The target is a ParE-like toxin domain-containing protein from Candidatus Uhrbacteria, possibly just one domain of it.

Target sequence: MKIIIASSFDRDYQKLPQELQRVADKQIELLSADLAHPSLRLKKLGGHAHTWEIRISKGYRILIEFEGSTMILYRVGPHNITRRPV

The binder is an antibody Fv, with residues numbered sequentially along each chain.

Starting VH and VL: VH: QVQLVQSGAEVKKPGSSVKVSCKASGGTLSGLFISWVRQAPGQGLEWMGWIVKIIGATNYAQKFQGRVIITADESSNTAYMELNSLKSEDTAVYYCAKLVPIVIRGSYGVSQAYLDIWGQGTMVTVSS VL: DIVLTQTPLSLPVSLGDQASISCRSSQSFKHSDGKNYVHWYLQKPGQSPKLLIYKTSTRASGVPDRFSGSGSGTDFTLKISRVEAEDLGVYFCSQSYYENPGTFGAGTKLELK

The site takes in the target's first residues (M1 to I5), helical residues including D10, I28, S32 and A33, the loop from D34 to A36, and a patch around F66 and S69. In the starting design, VH CDR-H3 pairs backbone to backbone with the target's first strand, while CDR-H1 and CDR-H2 gather around target L35. All structures and outcomes here come from computation, so real binding may differ.

## VH 103

Does V to P at VH position 103 help, hurt or make no difference? It is predicted to help, and this mutant becomes the current lead. Proline keeps valine's contacts with target I3, I5 and I28, and VH V100 gains one with target S32. The ring may steady CDR-H3 while still suiting this hydrophobic patch.

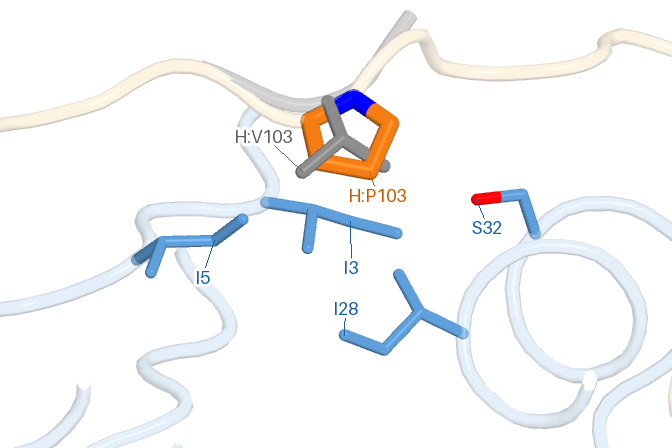
V to P at VH 103 beside target I3, I5, I28 and S32, with the old side chain gray, the new one orange and target residues blue. The close-ups each come from a single predicted structure, whose polar contacts are dashed; the text goes by what most predictions agree on, which may be fewer bonds.

## VH 31 and 50

What happens with G to A at VH position 31 and W to Y at VH position 50? Predicted binding falls sharply. Alanine keeps the backbone hydrogen bond to target L35 and adds contact with L35 and A36, but VH I54 loses both residues. Tyrosine hydrogen-bonds to the backbone of target M1 and gives up S69, which VH A57 picks up. The new methyl may crowd out VH I54, though either substitution could be responsible.

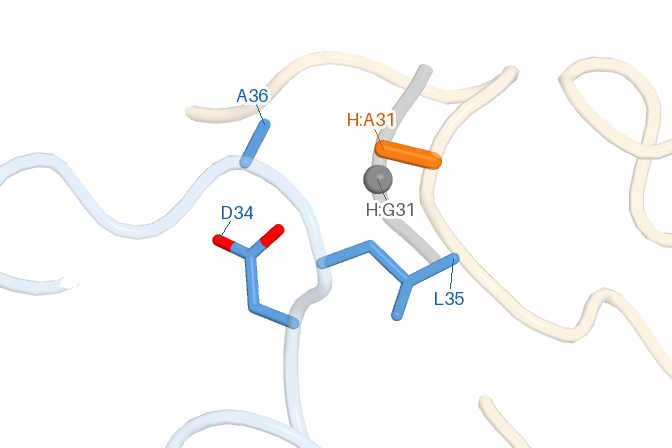
G to A at VH 31, with target D34, L35 and A36.

## VH 31

How does G to Q at VH position 31 change binding? It severely erodes modelled binding. Glycine hydrogen-bonds to the backbone of target L35, whereas the glutamine mutant cannot be placed reliably on the target. Together with the alanine result, this suggests little room for a side chain here.

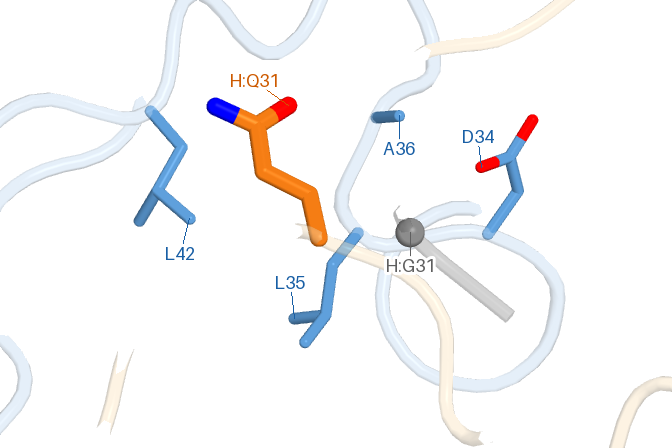
G to Q at VH 31, with target D34, L35, A36 and L42.

## VH 101

Does binding survive P to W at VH position 101? Yes, it is predicted to improve, and tryptophan joins P103 in the current lead. Like proline, it touches target I3 and hydrogen-bonds to S32, but it also reaches M1. Nearby contacts with target S32 and A33 rearrange, and VH I54 loses target A36. The broad ring probably covers more hydrophobic surface at the start of the strand.

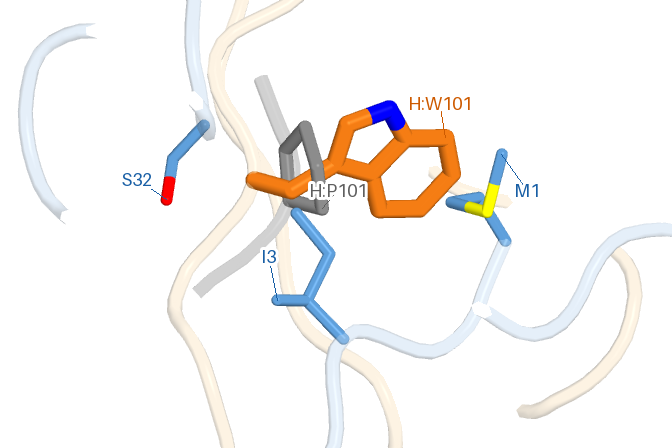
P to W at VH 101, with target M1, I3 and S32.

## VH 55

Is I to L at VH position 55 affinity-enhancing, affinity-reducing or neutral? It is predicted to be about neutral, so isoleucine stays. Both isomers lie against target L35 and F66, although VH V52 loses L35 in the mutant. Hydrophobic character seems to matter more than branching here.

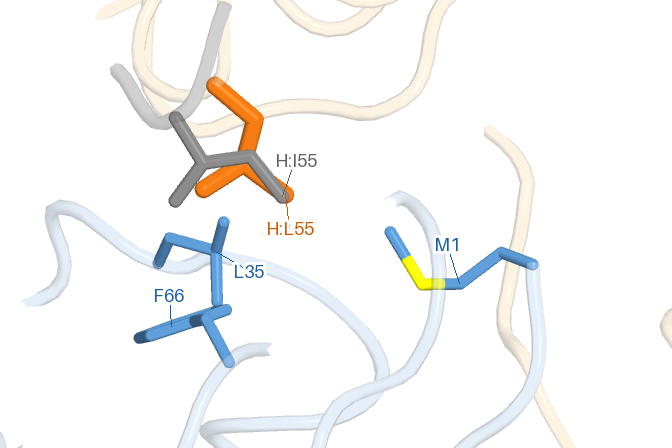
I to L at VH 55, with target M1, L35 and F66.

## VH 54 and 100

Do I to N at VH position 54 and V to I at VH position 100 hurt or help? Together they hurt predicted binding. Position 54 still touches target L35, and position 100 still touches A33. A polar amide may be a poor partner for leucine, but the contacts do not single out either substitution.

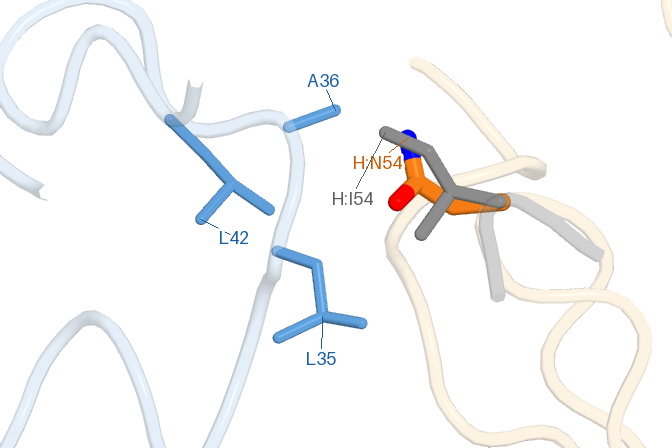
I to N at VH 54, with target L35, A36 and L42.

## VH 32

How does L to P at VH position 32 rate? It is expected to hurt binding. Proline keeps leucine's contact with target D34, but VH T28 comes away from target A36. The constrained backbone may reshape CDR-H1.

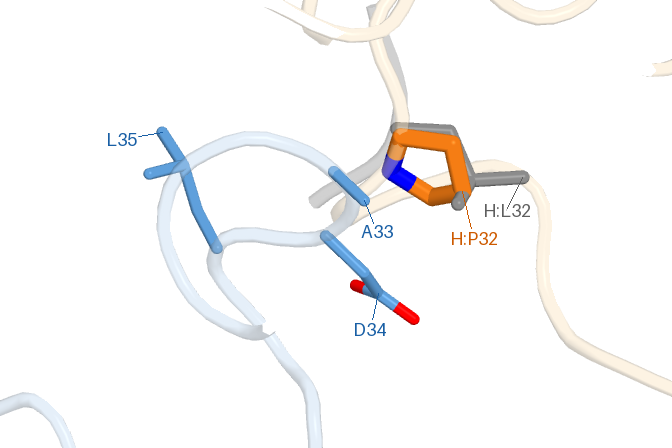
L to P at VH 32, with target A33, D34 and L35.

## VH 32 and 99

What follows from L to S at VH position 32 and L to P at VH position 99? Computed binding drops steeply. Serine only grazes target D34, and position 99 remains marginal to target S32 and A33. VH T28 loses target A36, while VH V52 and I55 lose target L35. Either the smaller side chain or the proline could be unsettling the neighbouring loops.

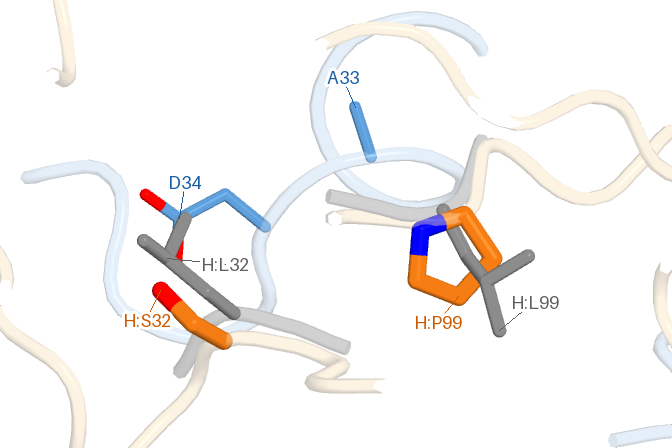
L to S at VH 32 and L to P at VH 99, with target A33 and D34.

## VH 101 and 104

What do W to H at VH position 101 and I to E at VH position 104 do? They greatly erode predicted binding. Histidine keeps tryptophan's contacts and adds a hydrogen bond to the backbone of target M1. Glutamate retains the backbone pairing with target I3 and I5 but loses contact with I4, and VH T28 loses target A36. A smaller ring or a charge beside the hydrophobic strand might each be costly.

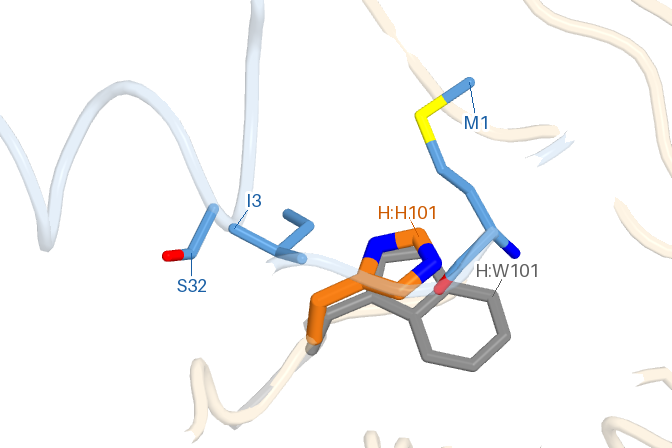
W to H at VH 101, with target M1, I3 and S32.

## VH 32

Does binding come through L to F at VH position 32 intact? Yes, the prediction is about level, and the current lead keeps leucine. Phenylalanine also rests against target D34, and VH K98 gains a hydrogen bond to the backbone of target A33. Another bulky nonpolar residue apparently serves equally well.

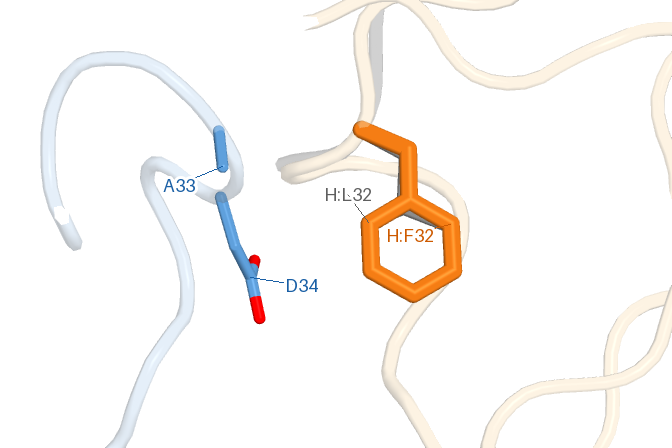
L to F at VH 32, with target A33 and D34.

## VH 32

Which category fits L to K at VH position 32? It is modelled as affinity-reducing. Lysine keeps the contact with target D34 and adds a salt bridge to it, yet VH T28, W50 and V52 lose target A36, M1 and L35, respectively. The charge pair does not seem to repay the lost packing.

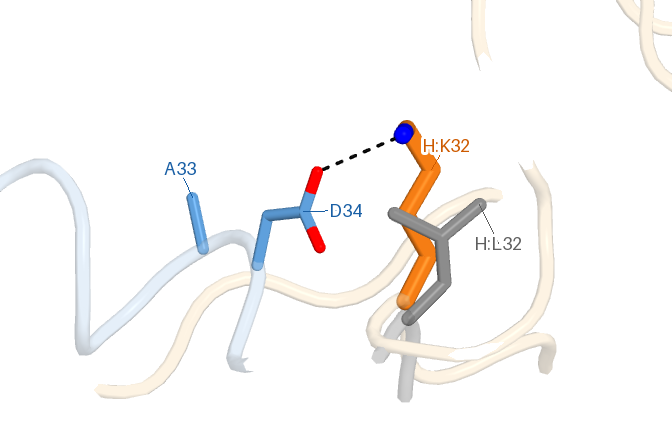
L to K at VH 32, with target A33 and D34.

## VH 104

Does I to L at VH position 104 hurt or help? It hurts predicted binding. The backbone bonds to target I3 and I5 persist, but the side chain trades target I4 for K2. Isoleucine's branching may suit strand pairing better in this setting.

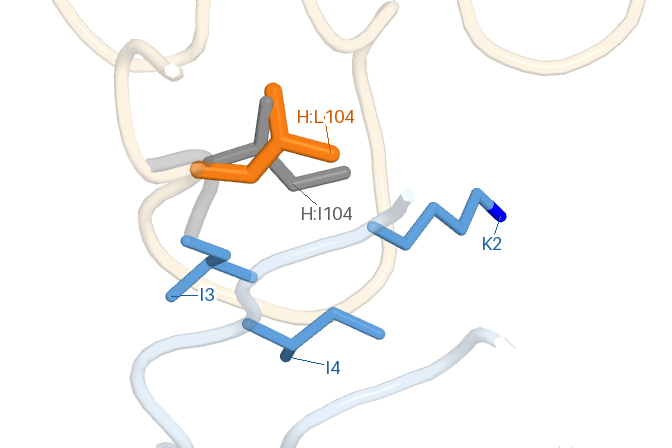
I to L at VH 104, with target K2, I3 and I4.

## VH 28 and 57

How do T to L at VH position 28 and A to V at VH position 57 rate? They are predicted to help, and both enter the current lead. Leucine keeps threonine's contact with target A36, while valine reaches target S69, where alanine had no stable contact. Larger nonpolar side chains may fill out the edges of the interface, though the credit cannot be divided.

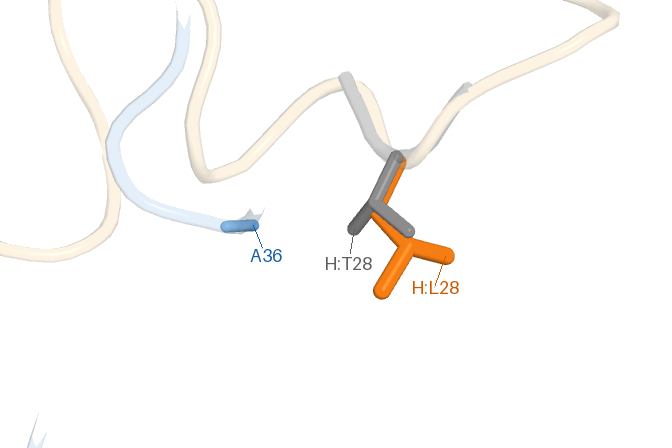
T to L at VH 28, with target A36.

## VH 52 and 55

What happens with V to Y at VH position 52 and I to Q at VH position 55? Expected binding decreases greatly. Tyrosine meets target M1 instead of L35, and glutamine leaves L35 and F66, merely brushing M1, G68 and S69. VH F33 also loses target A33 and L35. The pair appears to dismantle the hydrophobic cluster around that leucine.

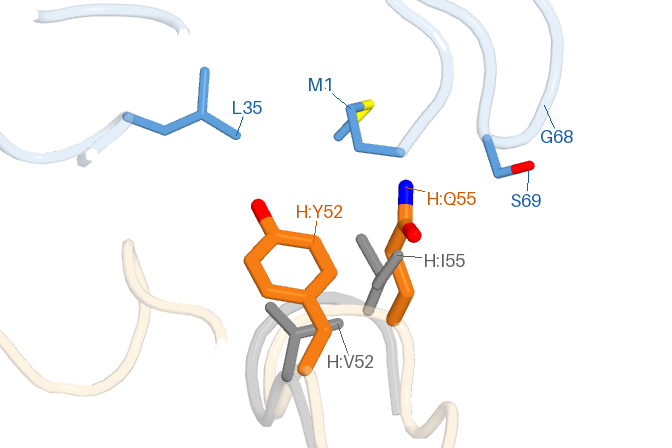
I to Q at VH 55 and V to Y at VH 52, with the old binder laid onto the new pose beside target M1, L35, G68 and S69.

## VH 103 and 104

How do P to V at VH position 103 and I to L at VH position 104 change binding? They leave predicted binding about as is, and neither is kept. Valine holds target I3 and I5 and trades S32 for I28. Leucine keeps the backbone pairing but loses target I4. Each residue fared less well in an earlier comparison, and the contacts do not explain why they are tolerated together here.

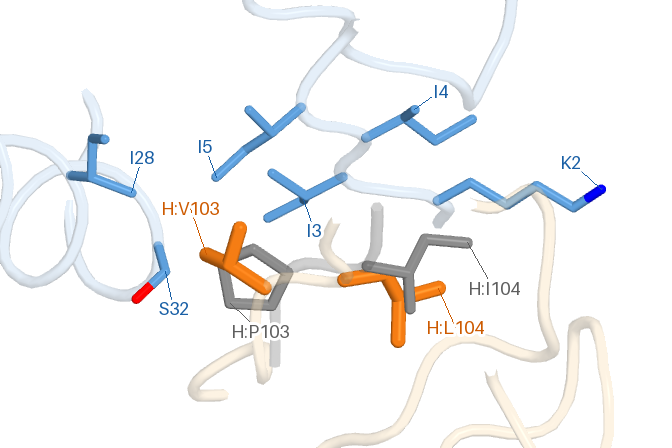
P to V at VH 103 and I to L at VH 104, with target K2, I3, I4, I5, I28 and S32.

## VH 104 and VL 99

Does binding survive I to Q at VH position 104 and E to D at VL position 99? Yes, it is predicted to be roughly unchanged, so the current lead stands. Glutamine keeps the backbone pairing and target I4, and adds K2. The shorter aspartate loses glutamate's hydrogen bonds to target M1 and S69. VH S107 gains a hydrogen bond to target K2 as VH G106 loses its bond to target I5, so gains and losses may cancel.

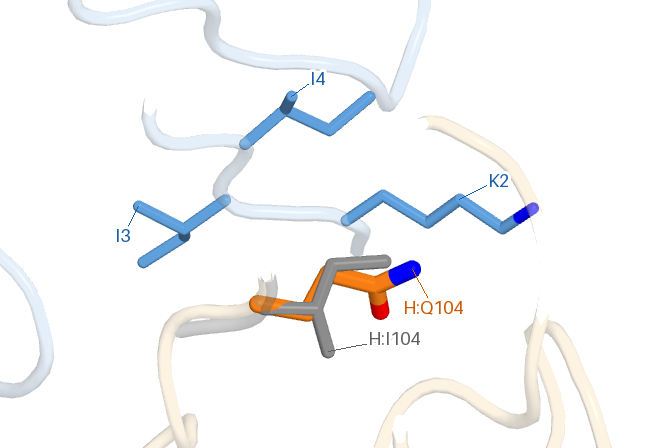
I to Q at VH 104, with target K2, I3 and I4.

## What the target wants

The best design carries VH L28, V57, W101 and P103. It is predicted to bind far better than the start, with a confidently modelled interface.

Final VH and VL: VH: QVQLVQSGAEVKKPGSSVKVSCKASGGLLSGLFISWVRQAPGQGLEWMGWIVKIIGVTNYAQKFQGRVIITADESSNTAYMELNSLKSEDTAVYYCAKLVWIPIRGSYGVSQAYLDIWGQGTMVTVSS VL: DIVLTQTPLSLPVSLGDQASISCRSSQSFKHSDGKNYVHWYLQKPGQSPKLLIYKTSTRASGVPDRFSGSGSGTDFTLKISRVEAEDLGVYFCSQSYYENPGTFGAGTKLELK

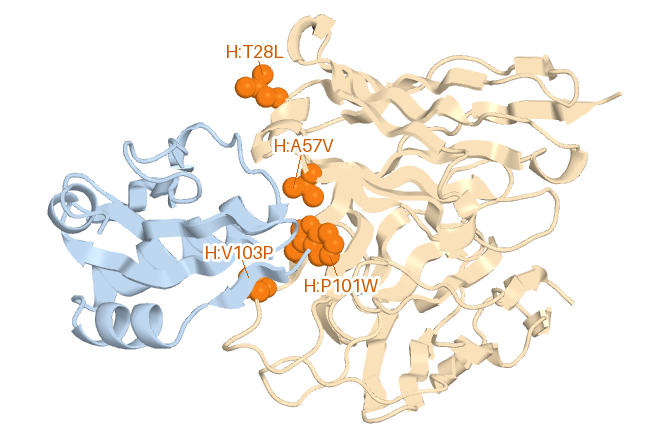
The whole final complex, with the target pale blue, the binder pale orange and side chains that differ from the start as orange spheres.

Along the target's first strand, the predictions favor backbone pairing through VH 104 and 106, a large aromatic at VH 101 over target M1 and I3, and a compact nonpolar residue at VH 103. Isoleucine is a sound choice at VH 104, where alternatives depend on context. VH R105 forms a salt bridge with target D10, though its contribution is untested.

Around target L35, they favor glycine at VH 31 and a hydrophobic cluster of VH F33, V52, I54 and I or L at 55. VH 32 does best with leucine or phenylalanine, and the pairing of VH L28 and V57 suits the edges.

They disfavor adding a side chain at VH 31, proline or lysine at VH 32, and combinations that put polar residues into the cluster around target L35. An extra hydrogen bond or salt bridge does not appear to make up for disturbed packing.